# Reading substitutions at a nanobody interface with BCA_1617

The target is the UPF0398 protein BCA_1617 from Bacillus cereus: MKVIAVTGYKPFELGIFKNDHPGVECIKKALRRKLTAFVEDGLEWVIISGQLGVELWAAEVVFEIQVEYPDLKLAVFTPFLEQEEGWKEDNREYYEFILSQADHVDSITKRKYESPEQFKLKNQFFIEKSDALLAVYDEEKPGSPKYIVEAAKKKGEIENYHSYFILFSDLQDIIEEEQWNNAE

The starting design is a nanobody (VHH): EVQLVESGGGLVQPGRSLTLSCAASGFDIAVSFMGWYRQAPGKQRELVAAIGRKSTRYIDSVRGRFTISRDNAKNSIYLQMNSLRPEDTALYYCARLNLSSYGGSGADYWGQGTQVTVSS

The predicted pose of the binder on its target:
Amino acid sequence: MKVIAVTGYKPFELGIFKNDHPGVECIKKALRRKLTAFVEDGLEWVIISGQLGVELWAAEVVFEIQVEYPDLKLAVFTPFLEQEEGWKEDNREYYEFILSQADHVDSITKRKYESPEQFKLKNQFFIEKSDALLAVYDEEKPGSPKYIVEAAKKKGEIENYHSYFILFSDLQDIIEEEQWNNAE
Amino acid sequence: EVQLVESGGGLVQPGRSLTLSCAASGFDIAVSFMGWYRQAPGKQRELVAAIGRKSTRYIDSVRGRFTISRDNAKNSIYLQMNSLRPEDTALYYCARLNLSSYGGSGADYWGQGTQVTVSS
Repeated sequence: MKVIAVTGYKPFELGIFKNDHPGVECIKKALRRKLTAFVEDGLEWVIISGQLGVELWAAEVVFEIQVEYPDLKLAVFTPFLEQEEGWKEDNREYYEFILSQADHVDSITKRKYESPEQFKLKNQFFIEKSDALLAVYDEEKPGSPKYIVEAAKKKGEIENYHSYFILFSDLQDIIEEEQWNNAE
Repeated sequence: EVQLVESGGGLVQPGRSLTLSCAASGFDIAVSFMGWYRQAPGKQRELVAAIGRKSTRYIDSVRGRFTISRDNAKNSIYLQMNSLRPEDTALYYCARLNLSSYGGSGADYWGQGTQVTVSS
């Protein structure tokens, strides 16, 4: 595969309110394992919509992987212009810095927020332009990723399109692994 | 060990220029996200300029006047400050940015700071 779309929960859906929360490192470690394996198999582009949470944490992982794999690229396709308008300043500054380091940035609808349809158009674009979906998402806890995951499943029924999941059980395994290593 | 050493601060008149330097050791700046912060008396420390591998970023009050740059061979970053104003008076810190903790000001290592004073 050449292009993967990355999605997942927003921070509040995980009870995470600061990026230095230990859960963020756990998620990033899981993303790093998956994305590094894909890069070793020929992945060239990660695409995200710039949503706070899993997507921006995945952007950080991409930047870390680029140290050894400089041909890996990050594209950000926002559902609408100025999606960071009204965010807390720290979140807006974090978002703006991440986007400034991306290889490509554009907006799908080329307008500010007007309606929920802009998110639907973003999901359609992501599924159409990518070869696979990587989601930090567990169906036992539905959340914001549910709609793009449903769109990916529908495409997978009629085409060669695969969805890869990082489940809560996968994250728990990483937590237990790190506790064992720290206990020596 | 990680060390960041700033230099180049001083007392200058409004409208003049200064160049700040930051020598890094213990890590490779070429693959790091770096920044300059400043703290004026009685205010919180604020990011002034950041440099990543692809681009730079500036706060609005310094855009067009300040330039952050990097010399990978010297493992150093610089801040060229032109058209200095009294409101630029602050203690300036070199920092290595930690994007994972960027929920606030977002740095994991700091220098000691170098004072810039802009006064007639």

All structures and binding outcomes here are computed predictions, not laboratory measurements. Numbering runs sequentially along each chain, not by an antibody scheme, and residues are the binder's unless labelled as the target's.

The nanobody sits on a mostly helical surface, with F33, A50, R57 and L99 gathered around target F97. In CDR2, the backbone of R53, K54 and S55 hydrogen-bonds to target Q101, while K54 forms a salt bridge with target D103. In CDR3, S100 hydrogen-bonds to target D20, E25, K28 and E60. This design is the first reference, the running best against which each trial is judged.

## Trial 1: L99P

L99 in CDR3 rests against target E60 and F97. With proline there, predicted binding is weaker. The variant cannot be placed reliably, but proline probably restricts the loop while removing leucine's nonpolar reach.

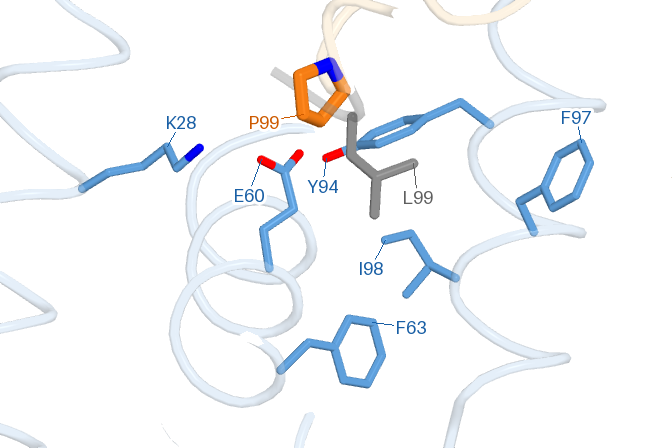
L99P near target E60, F63 and F97, with the old side chain gray, the new one orange and target residues blue. The close-ups each come from a single predicted structure, whose polar contacts are dashed; the description keeps to bonds found in a majority of the models.

## Trial 2: S55G/S101G

S55 hydrogen-bonds to target S100 and Q101, while S101 only grazes target N19 and D20. The double glycine variant is a far better predicted binder and becomes the reference. G55 keeps the backbone bond to target Q101, and G101 has no lasting contact. Glycine may let either loop settle more comfortably, though this trial cannot separate the substitutions.

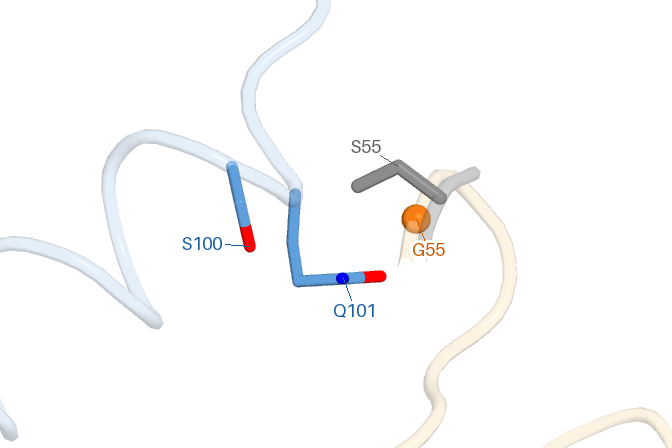
S55G beside target S100 and Q101.

## Trial 3: V31M

V31 in CDR1 leans on target V67. Methionine makes predicted binding weaker. It touches the same residue, so the longer, more flexible chain may cost more to hold still without reaching a new partner.

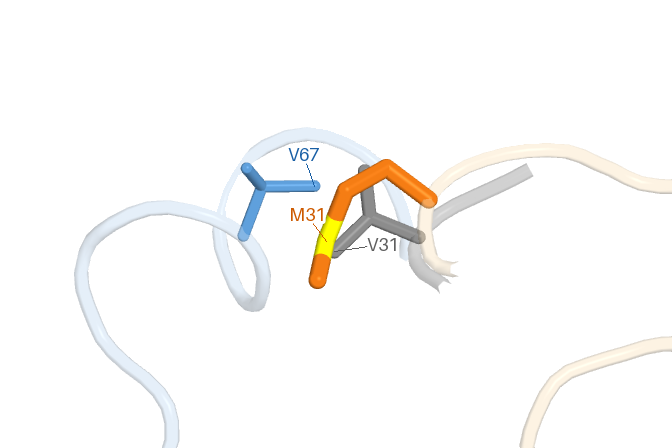
V31M beside target V67.

## Trial 4: V31I/L99R

V31 meets target V67, and L99 lies against target E60, F63 and F97. Predicted binding is far weaker with this pair, and no dependable pose emerges. A charge in leucine's largely nonpolar site is a plausible cause, but isoleucine may contribute.

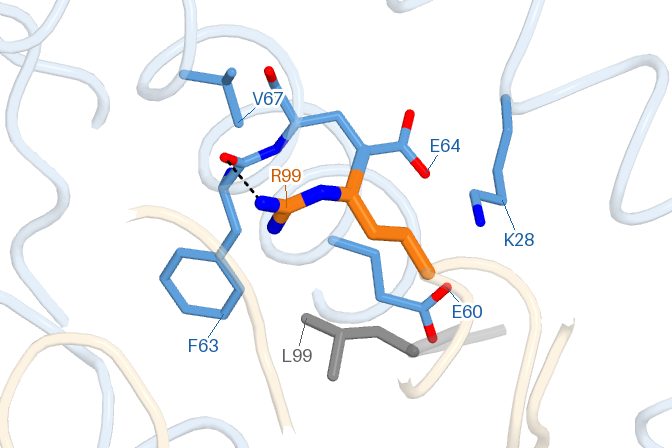
L99R near target E60, F63 and E64, with the old binder overlaid on the new pose.

## Trial 5: R57Y/G106E

R57 lies along target E96 and F97, forming a salt bridge with the glutamate, whereas G106 in CDR3 has no regular partner. Together the substitutions give a poorer predicted binder. Y57 contacts target E93 and E96, but V31 loses target V67, and L99 loses target E60 and F97. Either substitution might have shifted how the nanobody sits.

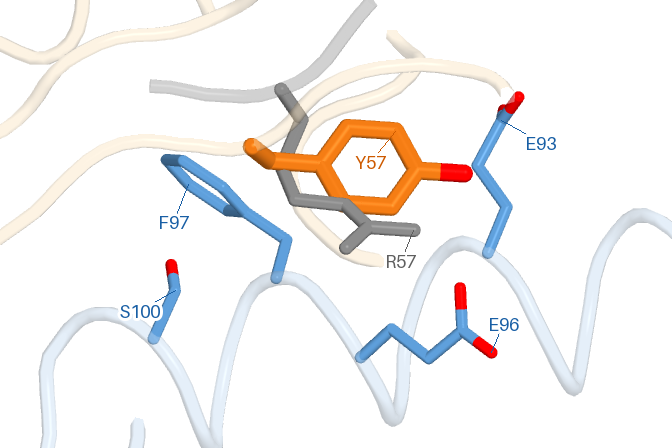
R57Y among target E93, E96 and F97.

## Trial 6: G101S

G101, which makes no consistent contact, returns to serine. Predicted binding is about the same, and the reference keeps glycine. S101 merely brushes target D20. Since this reversal costs little, the gain in trial 2 appears to come mainly from S55G.

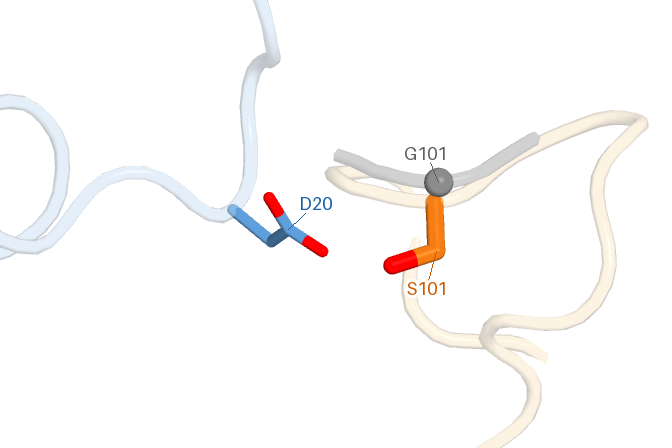
G101S beside target D20.

## Trial 7: R57Y

Tyrosine alone now replaces R57, which contacts target F97 and pairs with target E96. Predicted binding is stronger, and this variant becomes the reference. Y57 spreads across target E93, E96 and F97 and hydrogen-bonds to target E96. A broad ring seems to suit this helix face better than a salt bridge does. The comparison also implicates G106E in trial 5, at least alongside tyrosine.

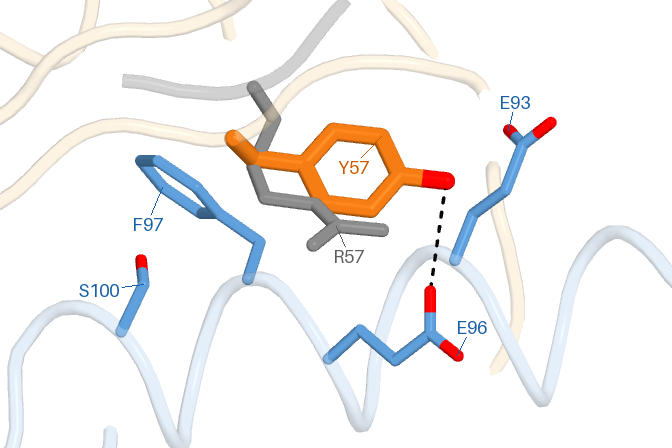
R57Y with target E93, E96, F97 and S100.

## Trial 8: G103R

The backbone of G103 in CDR3 hydrogen-bonds to target N19. Arginine here makes a poorer predicted binder. It forms a salt bridge with target D20 but also presses against target K18, whose like charge may offset the benefit. R53 also loses its bond to the backbone of target F63.

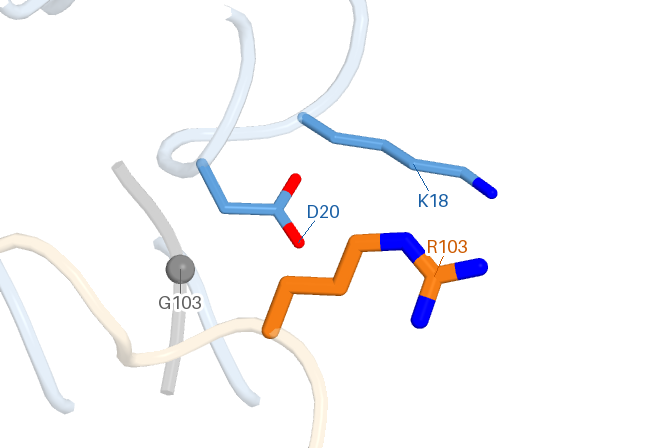
G103R near target K18 and D20, with the old binder overlaid on the new pose.

## Trial 9: L99R

L99, in contact with target E60 and F97, is changed to arginine on its own. Predicted binding is far weaker. R99 lies against target E64 instead, and V31, F33 and R53 all lose contacts. The site seems to need a compact nonpolar chain, and this substitution could suffice to explain trial 4.

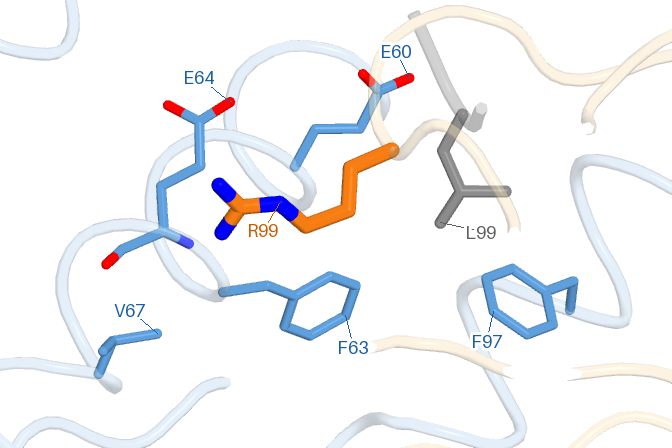
L99R among target E60, E64 and F97.

## Trial 10: G101E/G103I

In the current reference, G101 and G103 make backbone hydrogen bonds to target Y94 and N19, respectively. Replacing both leaves predicted binding weaker. I103 reaches target Y94 and F97, while E101 sits close to the negatively charged target D20. Repulsion, reduced loop freedom or both could be responsible.

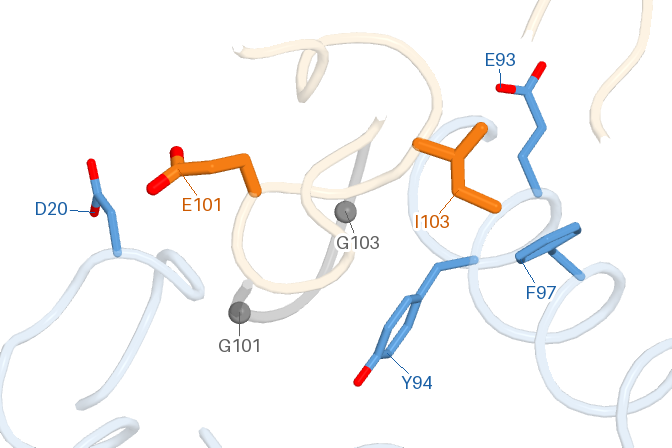
G101E/G103I near target D20, Y94 and F97, with the old binder overlaid on the new pose.

## Trial 11: R53Y

R53 in CDR2 runs along target Q66 and V67, hydrogen-bonding to the backbone of target F63 and, through its own backbone, to target Q101. The tyrosine variant is a far poorer predicted binder. Its placement is uncertain, but a rigid ring probably cannot reproduce arginine's reach and hydrogen bonding.

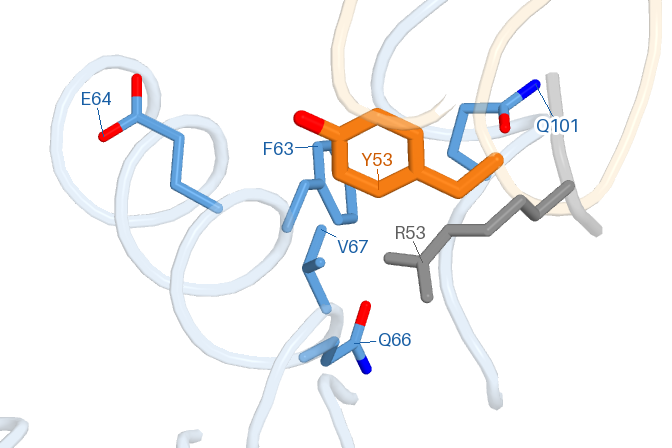
R53Y among target F63, Q66, V67 and Q101.

## Trial 12: S100N

The binder's S100 hydrogen-bonds to target E25. Asparagine leaves predicted binding essentially unchanged and is not kept. N100 touches target N19, and S105 gains a bond to target E93, while Y57 and Y102 give up some contacts. These changes may roughly cancel.

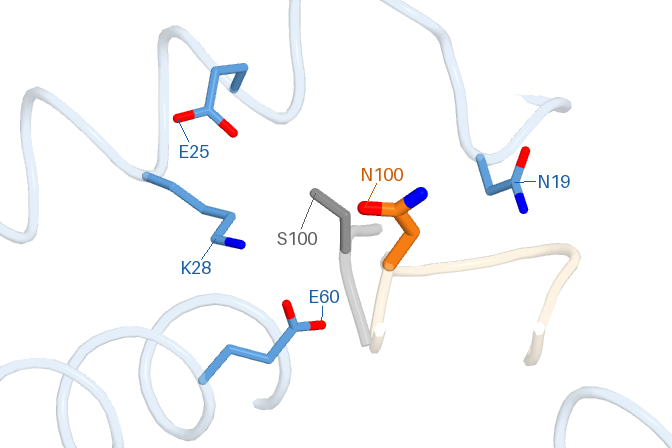
S100N near target N19, E25, K28 and E60.

## Trial 13: G103S

Serine replaces G103, whose backbone bonds to target N19. The variant is a comparable predicted binder, so the reference stands. S103 keeps that bond and also engages target N19 with its side chain, perhaps balancing hydrogen bonds lost by the binder's R53 and S100.

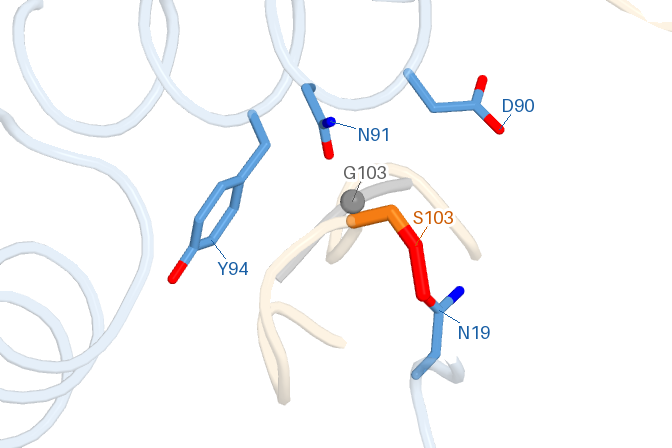
G103S near target N19, D90 and Y94.

## Trial 14: G52T

G52 in CDR2 lies just within reach of target F97 and Q101. With threonine, predicted binding is far weaker, and the complex has no trustworthy pose. A branched side chain may crowd the interface or distort the loop, so even a lightly contacting glycine can matter.

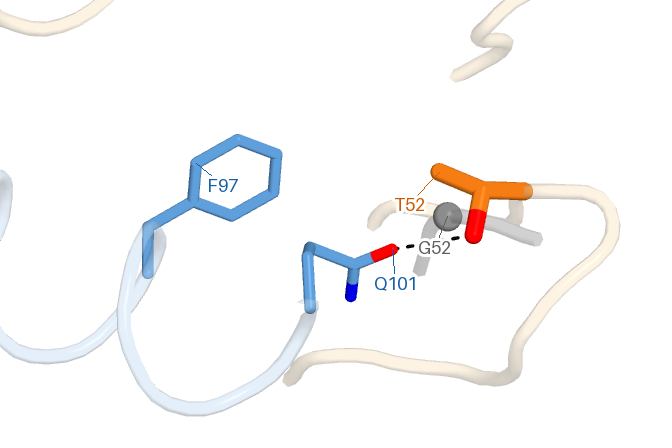
G52T beside target F97 and Q101.

## Trial 15: Y57K

Y57 covers target E93, E96 and F97. Lysine yields a poorer predicted binder. It restores the salt bridge to target E96 and still touches target F97, but leaves target E93. As with arginine, charge pairing appears less useful here than a ring's coverage.

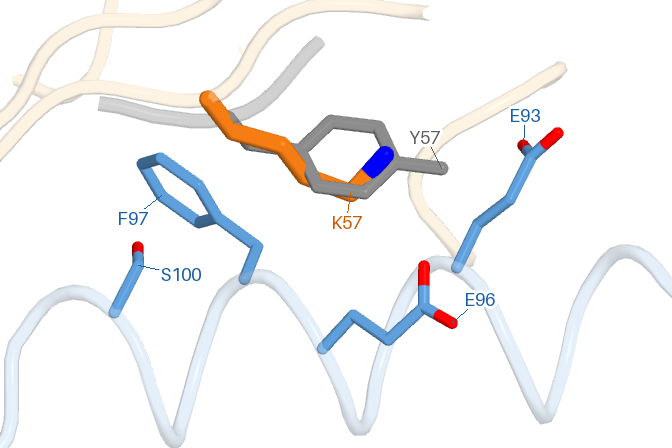
Y57K among target E93, E96 and F97.

## Trial 16: Y102W

In the reference, Y102 of CDR3 nestles among target P11, I16, F17, W57 and Y94, bonding to the target backbone from I16 to K18. Tryptophan makes predicted binding stronger and is carried forward. W102 lies instead across target D90, E93, Y94 and F97. Its larger ring may cover this helix well enough to outweigh the lost hydrogen bonds.

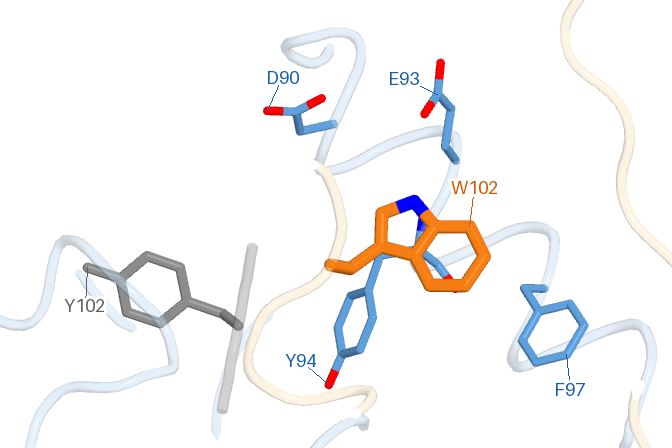
Y102W near target D90, E93, Y94 and F97, with the old binder overlaid on the new pose.

## Trial 17: T56F

T56 in CDR2 skims target F97, S100 and Q101. Predicted binding hardly changes with phenylalanine, so threonine stays. The ring makes the same faint contacts, suggesting that its bulk is not directed into the interface.

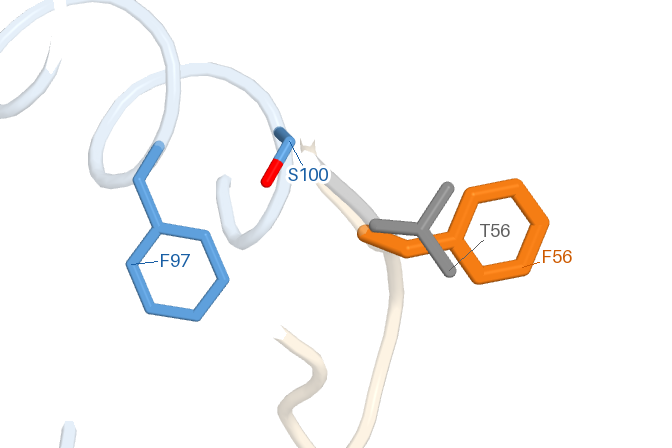
T56F beside target F97 and S100.

## Trial 18: Y57F

Y57 now touches target E93 and F97 and hydrogen-bonds to the former. Removing its hydroxyl gives a better predicted binder, which becomes the reference. F57 contacts target E93, E96 and F97. The ring seems to be what counts, and it may settle more closely without a polar group to satisfy.

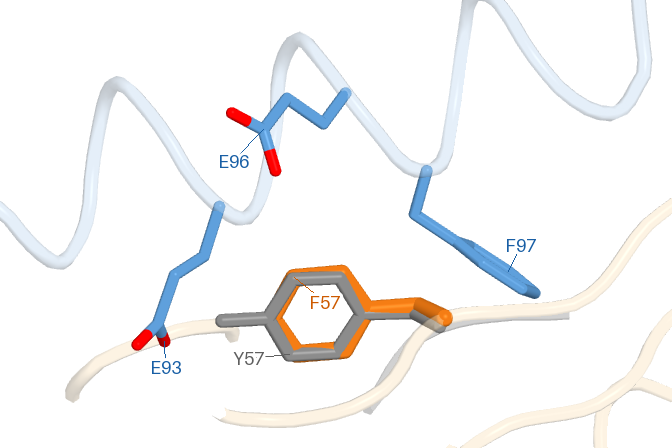
Y57F among target E93, E96 and F97.

## Trial 19: G103S

G103, now next to W102, only lightly meets target D90. With serine, predicted binding is weaker, so glycine remains. S103 rests against target D90, but F57 loses target F97, and R53 and K54 also lose packing. The contrast with trial 13 suggests that a substitution's effect depends on the residues around it.

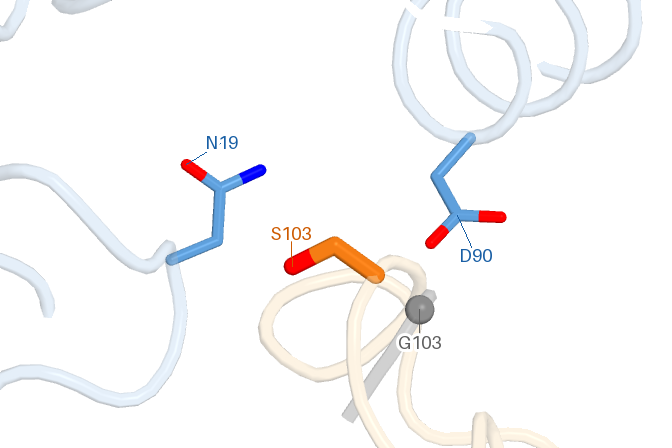
G103S beside target N19 and D90.

## The resulting design

The best design overall is the reference from trial 18, carrying S55G/R57F/S101G/Y102W. Its predicted binding is far stronger than that of the start, and its interface is modelled with confidence.

Its sequence is: EVQLVESGGGLVQPGRSLTLSCAASGFDIAVSFMGWYRQAPGKQRELVAAIGRKGTFYIDSVRGRFTISRDNAKNSIYLQMNSLRPEDTALYYCARLNLSGWGGSGADYWGQGTQVTVSS

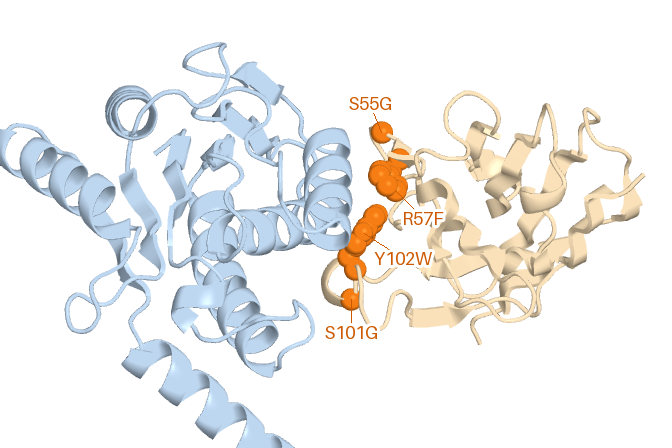
The whole final complex, with the target pale blue, the binder pale orange and side chains that differ from the start as orange spheres.

## What this target wants from a binder

The predictions favor nonpolar cover around target F97, supplied by F33, A50, F57, L99 and W102. Despite the nearby acidic residues, position 57 does best with an aromatic ring, especially phenylalanine. Position 102 favors tryptophan over tyrosine, and position 99 favors leucine over proline or arginine.

In CDR2, the predictions favor glycine at 52 and 55, flanking the backbone that grips target Q101, and arginine at 53 to reach target F63 and Q66. K54 pairs with target D103, while the binder's S100 ties CDR3 to target D20, K28 and E60, although asparagine is tolerated there.

Substitutions to avoid, by these predictions, include positive charge at 57 or 99, threonine at 52, tyrosine at 53 and methionine at 31. Glycine is the safest choice at 103. Glutamate at 101 or 106 is suspect, though each appears only alongside another substitution.